# Tuning a two-helix binder for 5-formyltetrahydrofolate cyclo-ligase

The starting design is a 68-residue minibinder that lays two helices against 5-formyltetrahydrofolate cyclo-ligase from Hallella.

Starting design: SEFLRRFMRLMRLLRYLKRKLKRLKEEGASGEEILKVKKKIAKVFSKVEQAFDALEEEMEEEEEEEEQ

Target: MSDIHSLKQQLRQVIRQRKQQYSLEQRQAWSQEIEQALLDHPRLQAARVVMLYYALPDEVDTRQLADTLLKEGKTVILPKCVDKQHIEPRQYTGPDDLAEGIYHLLEPVGKPYDALGSIELIIVPGMSFDSKGHRLGRGRGYYDRFLAQVPQAYKIGVCFDFQRVEQVPVDDNDRVMDEVICNKTL

This is the structural model for those sequences.
């Protein structure tokens, strides 16, 4: 057991307590604000192959963004959790590429996407971020492992403003975001 | 686990309520009916989030035990 592990768990609990103060309606409005900031982002506008995530209940909802980018003609990639430690990229071409998993959450079931070097930009969720781009995940290491395979991709962390902190505890395997976007940064 | 089962039931209810709200808006239902469903959605969402957090905390504890 390391001091960093304990600090990360403490921060996750702080974030879990903070989010209880904010309603679904507030988060829906903030998600729309963040999605608009992403749509206006020059790197996203220029990218042809982008990876998003399919939002969990407590994440910034990027589902409308995924459909918008498809309509613009971009290749959209979503992560499928294939075991306790790994995600695999799957191409998303519409709602038929989503299926209900064992937790009754929708998950990507589209074609595997093997051209990892072609992913130009990735939008990354997290429990918390700091101003230096450090990210606190849920503790499974999914993104830290995956991001190591796509060092060329521009990494945008997204979260609600209440998830930002002054400093995220970091260790050697943590990946740093190139940018963090939240509500109130407009 | 019990947290997982509760989460799954609440997620099904939340999806049902969201679909119901969409249908009511398309059918031009009264503002009172729409508000009643919106209030129920907000209440269920809070429970979904609490159940999800409990499930994640359980999984974190299991991983800590395995690392020891």
């Amino acid at each position: 057991m390391s001091d960093i592990h304990s600090l990360k768990q403490q921060l996750r609990q702080v974030i879990r307590q903070r989010k209880q103060q904010y309603s679904l309606e507030q988060r829906q409005a903030w998600s729309q604000e963040i999605e608009q900031a992403l749509l206006d982002h020059p790197r996203l506008q220029a990218a042809r192959v982008v990876m998003l995530y399919y939002a969990l209940p407590d994440e910034v909802d990027t589902r409308q963004l995924a459909d918008t980018l498809l309509k613009e003609g971009k290749t959209v990639i979503l992560p499928k959790c294939v075991d306790k430690q790994h995600i695999e990229p799957r191409q998303y071409t519409g709602p038929d590429d989503l299926a209900e998993g064992i937790y009754h959450l929708l998950e990507p079931v589209g074609k595997p996407y093997d051209a990892l070097g072609s992913i130009e930009l990735i939008i990354v969720p997290g429990m918390s971020f700091d101003s230096k781009g450090h990210r606190l995940g849920r503790g499974r290491g999914y993104y830290d492992r995956f991001l190591a395979q796509v060092p060329q991709a521009y990494k945008i962390g997204v979260c609600f403003d209440f998830q930002r902190v002054e400093q995220v505890p970091v260790d050697d395997n943590d990946r740093v975001m190139d940018e963090v976007i939240c509500n109130k940064t407009l | 686990s019990e947290f997982l089962r509760r989460f799954m039931r609440l997620m099904r209810l939340l999806r049902y309520l969201k679909r119901k709200l969409k249908r009511l808006k398309e059918e031009g239902a009264s503002g009172e009916e729409i508000l009643k469903v919106k209030k129920k959605i907000a209440k269920v969402f809070s429970k979904v989030e609490q159940a999800f957090d409990a499930l994640e905390e359980e999984m974190e504890e299991e991983e800590e035990e395995e690392e020891q």

The first helix rests mostly hydrophobic side chains on target Tyr103, His104 and Leu105. The second covers target Leu24 and Pro57, then runs acidic residues past target Arg27, Lys19, Arg16, Arg138 and Arg140.

All structures and binding effects here are computed, and none has been tested experimentally. Each design is compared with the baseline, the best design so far. Replacements are always in the binder, and the partners they touch belong to the target.

## 1. F52L and E67S

What happens when Phe52, resting on Leu56 and Asp58, shrinks to leucine, and Glu67, with no steady partner, becomes serine? The design ranks higher and becomes the baseline. Leu52 only grazes the target, but binder Met11 gains contact with Pro57. Less bulk may help the helices settle, though neither replacement is tested alone.

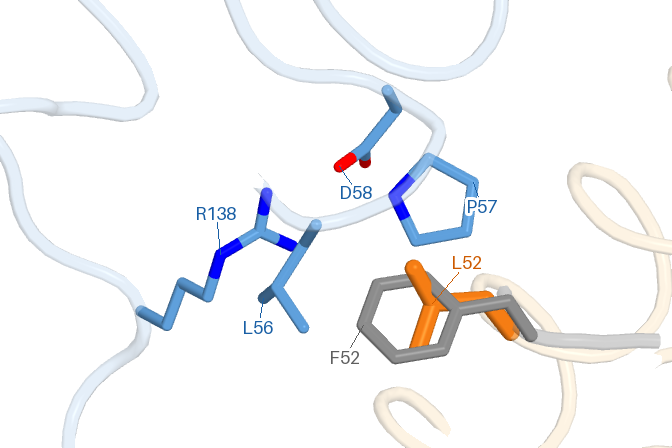
F52L near target Leu56, Pro57, Asp58 and Arg138, with the old side chain gray, the new orange and target residues blue. These views use one predicted model apiece and draw its polar contacts as dashes; some don't hold up in repeat predictions, and the text doesn't count them.

## 2. K18Q and E63T

Binder Lys18 sits near the similarly charged Arg63, while Glu63 forms a salt bridge with Arg140. Do neutral replacements help? The rank is about the same, so the baseline stays. Gln18 has no lasting contact, and Thr63 hydrogen-bonds to Arg140. The effects may cancel, or both may be small.

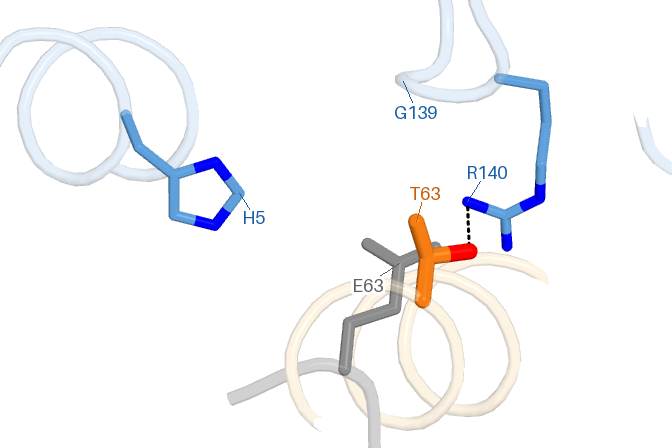
E63T near target His5, Gly139 and Arg140.

## 3. I41E and S67L

How do glutamate for Ile41, which brushes Leu24, and leucine for the unengaged Ser67 fare? The modelled interaction gets stronger, and both replacements carry forward. Glu41 lies against Leu24 and Leu67 against Met1, so added packing at either site could be responsible.

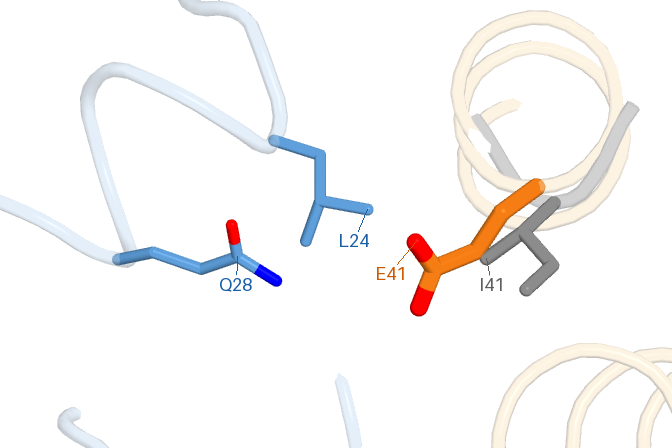
I41E near target Leu24 and Gln28.

## 4. K18H and E60Y

Binder Lys18 now skims Gln28, and Glu60 touches Gln9 while pairing with Arg16. Can histidine and tyrosine take over? This design is inferior by the score. His18 finds no steady partner, and Tyr60 rests on His5 and Gln9. That packing probably fails to repay the lost salt bridge.

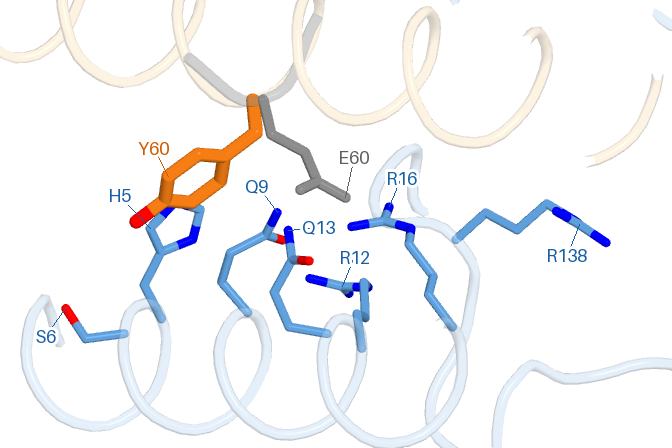
E60Y among target residues including His5, Gln9 and Arg16.

## 5. F45W and E49F

Binder Phe45 covers Leu24, Arg27 and Pro57, while Glu49 lies against Lys19 and Asp58 and pairs with Arg27. What if both grow, to tryptophan and phenylalanine? The design ranks far lower. It cannot be placed reliably on the target, so crowding and lost charge pairing are only possible explanations.

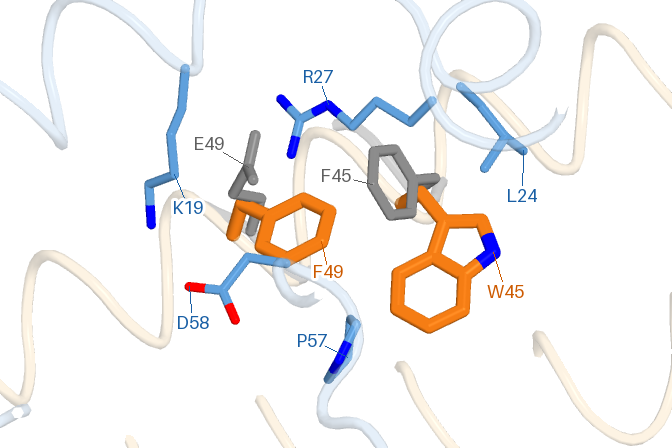
F45W and E49F laid onto the baseline's pose, near target Lys19, Leu24, Arg27, Pro57 and Asp58.

## 6. F45D and E63L

What about aspartate for that same Phe45, with leucine for Glu63, the partner of Arg140? The modelled interaction gets much weaker. Asp45 keeps Leu24 and forms a salt bridge with Arg27 but leaves Pro57, and Leu63 hardly reaches Arg140. New charge pairs, here and elsewhere, apparently cannot offset losing the ring and the Arg140 bridge.

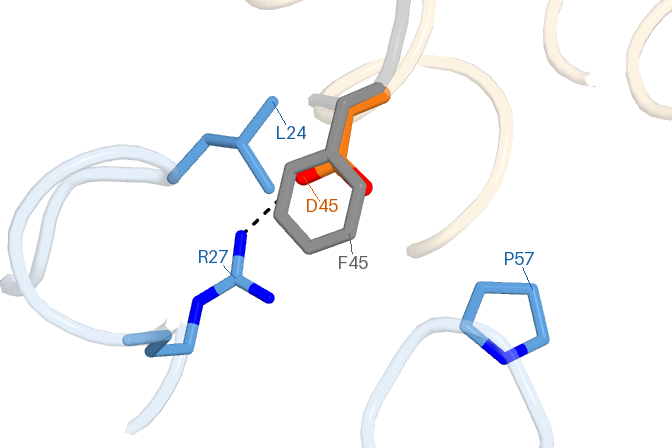
F45D near target Leu24, Arg27 and Pro57.

## 7. R15Q and E64D

Binder Arg15 pairs with Glu100, touches Leu106 and hydrogen-bonds to the His104 backbone, while Glu64 rests on Met1. Does shortening both matter? The rank barely moves, and the baseline stands. Gln15 holds none of arginine's contacts, and Asp64 hydrogen-bonds to His5. Arg15 may contribute less than its connections suggest.

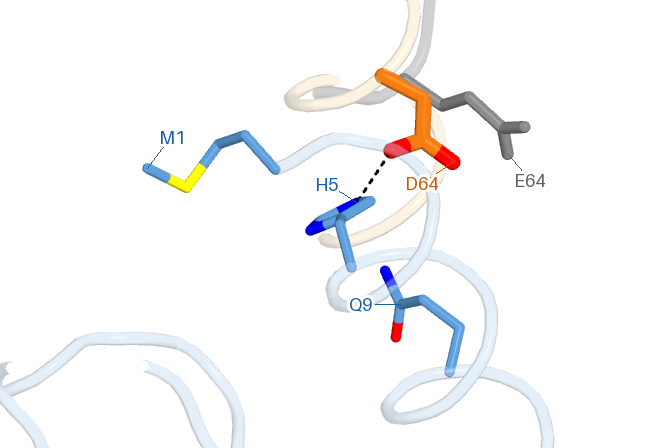
E64D near target Met1, His5 and Gln9.

## 8. E41D and E49Q

What follows from shortening Glu41, on Leu24, and neutralizing Glu49, which pairs with Arg27 but also neighbors the acidic Asp58? The result is far inferior by the score. Asp41 scarcely reaches Leu24, Gln49 hydrogen-bonds to Arg27 and the Lys19 backbone, and binder Asp53 loses its bridge to Lys19. Reduced charge pairing is a plausible cause, alongside the lost packing.

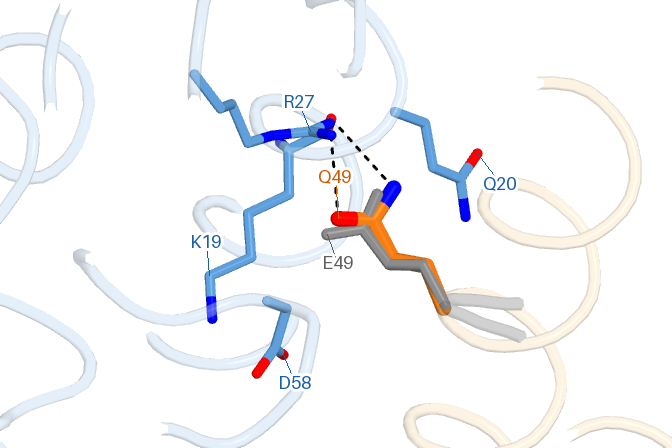
E49Q near target Lys19, Gln20, Arg27 and Asp58.

## 9. R12T and L67F

Binder Arg12 leans on and hydrogen-bonds to His104, and Leu67 touches Met1. What do threonine and phenylalanine change? The design is roughly level with the baseline and is not kept. Thr12 preserves the hydrogen bond and Phe67 the packing, which may explain the tie.

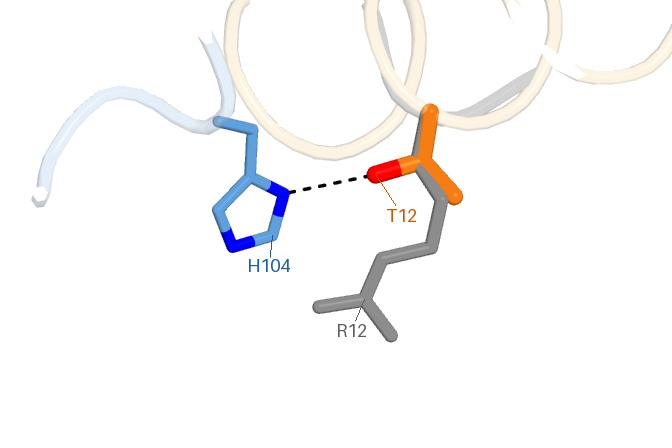
R12T beside target His104.

## 10. A42I and D53Y

Binder Ala42 grazes Leu24, while Asp53 pairs with Arg16 and Lys19 close to Asp58. Do bulkier isoleucine and tyrosine suit these sites? The design ranks lower. Ile42 makes only glancing contact, and Tyr53 lies along Arg16 and Gln20 and hydrogen-bonds to Asp58. Binder Glu57 also loses Gln13. The surrendered salt bridges may outweigh anything the ring adds.

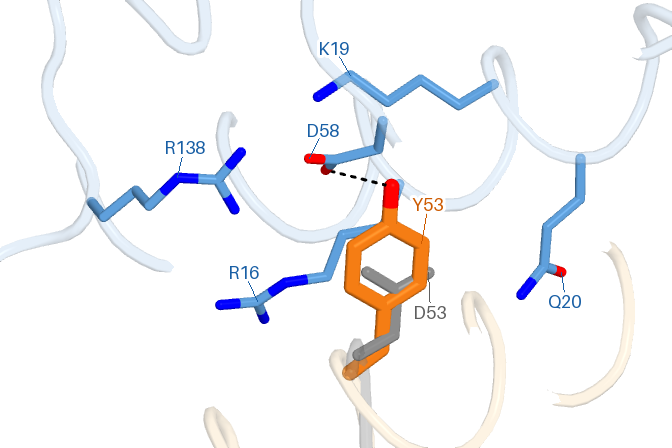
D53Y near target Arg16, Lys19, Gln20 and Asp58.

## 11. F7M and E49Q

What if Glu49, the partner of Arg27, becomes glutamine while Phe7, on Leu105, becomes methionine? The modelled interaction gets far weaker. Met7 still touches Leu105, and Gln49 again trades the salt bridge for hydrogen bonds. Two large drops sharing E49Q suggest that its charge matters, although neither isolates it.

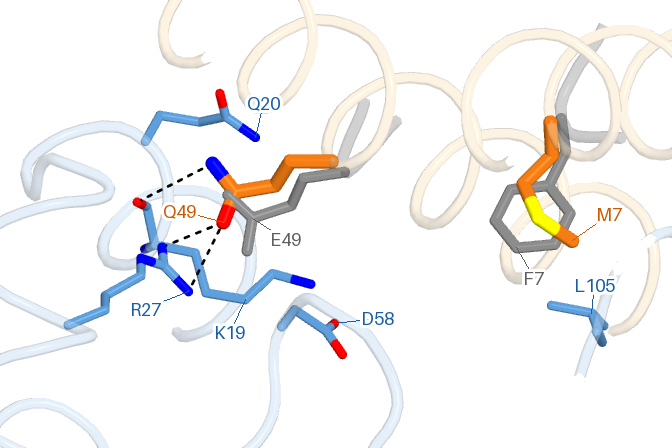
E49Q and F7M with target Lys19, Arg27, Asp58 and Leu105.

## 12. R15N and E64N

Can asparagine replace both Arg15, which contacts Glu100, His104 and Leu106, and Glu64, which touches Met1? This design is superior by the score and becomes the baseline. Asn15 gives up the salt bridge but keeps the His104 backbone hydrogen bond that Gln15 lacked. Asn64 hydrogen-bonds to Gln9, while binder Glu63 loses its bridge to Arg140. Short, neutral amides may fit these sites well, but their contributions cannot be separated.

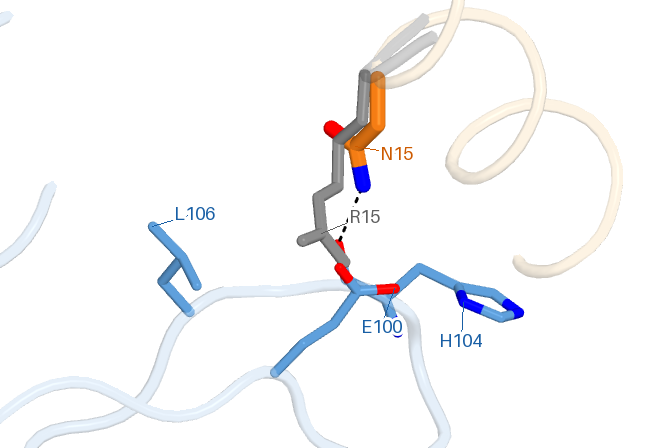
R15N near target Glu100, His104 and Leu106.

## 13. E56D and E57D

Binder Glu56 bridges Arg16 and Arg138, and Glu57 hydrogen-bonds to Gln13 while touching Arg16. Is the same charge on shorter side chains equivalent? The design ranks lower. Asp56 retains only Arg138, Asp57 engages Gln9 and Arg16, and binder Glu60 loses both of those partners. Reach seems to matter as well as charge.

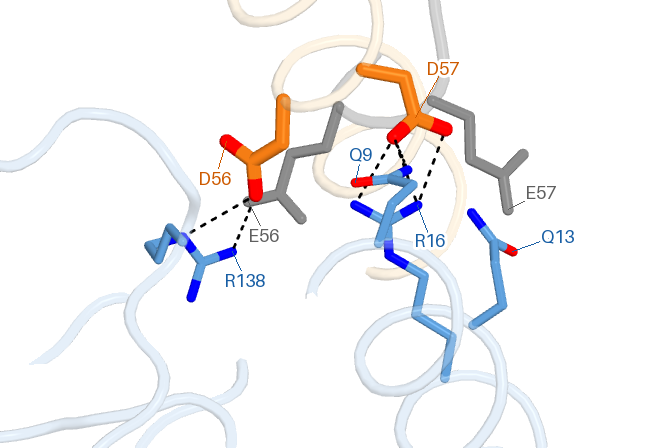
E56D and E57D near target Gln9, Gln13, Arg16 and Arg138.

## 14. R12A and A42L

What comes of trimming binder Arg12, on His104, to alanine and enlarging Ala42, which brushes Leu24, to leucine? By the score, the design is far inferior. Both new residues keep similar contacts, but binder Met11, Glu41 and Phe45 lose Pro57, Leu24 and Arg27, respectively. A shifted fit may be responsible, since the replaced residues' own contacts explain little.

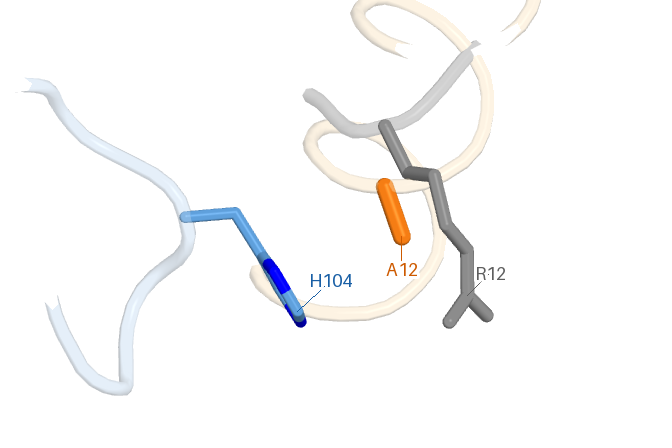
R12A beside target His104.

## 15. A42L and F45Q

How does leucine for Ala42, beside Leu24, combine with glutamine for Phe45, which spans Leu24, Arg27 and Pro57? The modelled interaction gets weaker. Leu42 now rests on Leu24 and Glu25, but Gln45 keeps only Leu24, and binder Met11 and Glu41 again lose contacts. The missing ring and a disturbed fit could both contribute.

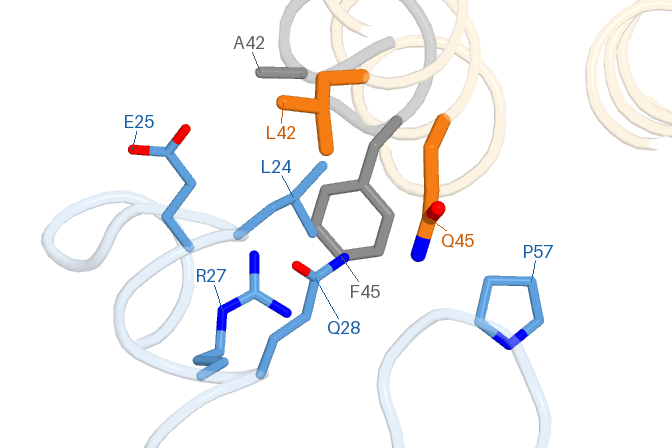
F45Q and A42L near target Leu24, Glu25, Arg27 and Pro57.

## What this target wants from a binder

The best design is number 12, which carries R15N, I41E, F52L, E64N and E67L relative to the start. It ranks far higher than the starting design, and its interface is predicted with confidence.

Final design: SEFLRRFMRLMRLLNYLKRKLKRLKEEGASGEEILKVKKKEAKVFSKVEQALDALEEEMEEEENEELQ

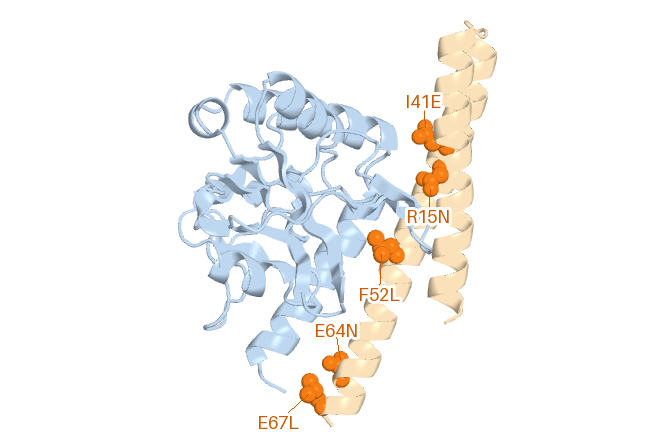
The final complex, with the target pale blue, the binder pale orange and side chains that differ from the start as orange spheres.

The predictions favor hydrophobic contact beside an acidic stripe. Binder Leu4, Phe7, Met8 and Met11 cover target Tyr103 to Leu105, while binder Phe45 and Val48 meet target Pro57, with the ring also spanning Leu24 and Arg27. Every design that replaces Phe45 ranks lower.

Along the stripe, the models prefer binder Glu49 facing target Lys19 and Arg27, followed by binder Asp53, Glu56, Glu57 and Glu60 around target Lys19, Arg16, Gln13 and Arg138. Elsewhere, the favored combination has asparagines at 15 and 64, glutamate at 41, and leucines at 52 and 67. Salt bridges to target Glu100 and Arg140 appear dispensable.

The predictions argue against neutralizing Glu49, putting aromatic rings in place of the stripe's acids, shortening Glu56 and Glu57 together, or enlarging Ala42. Because replacements come in pairs, each lesson about a single position remains an inference.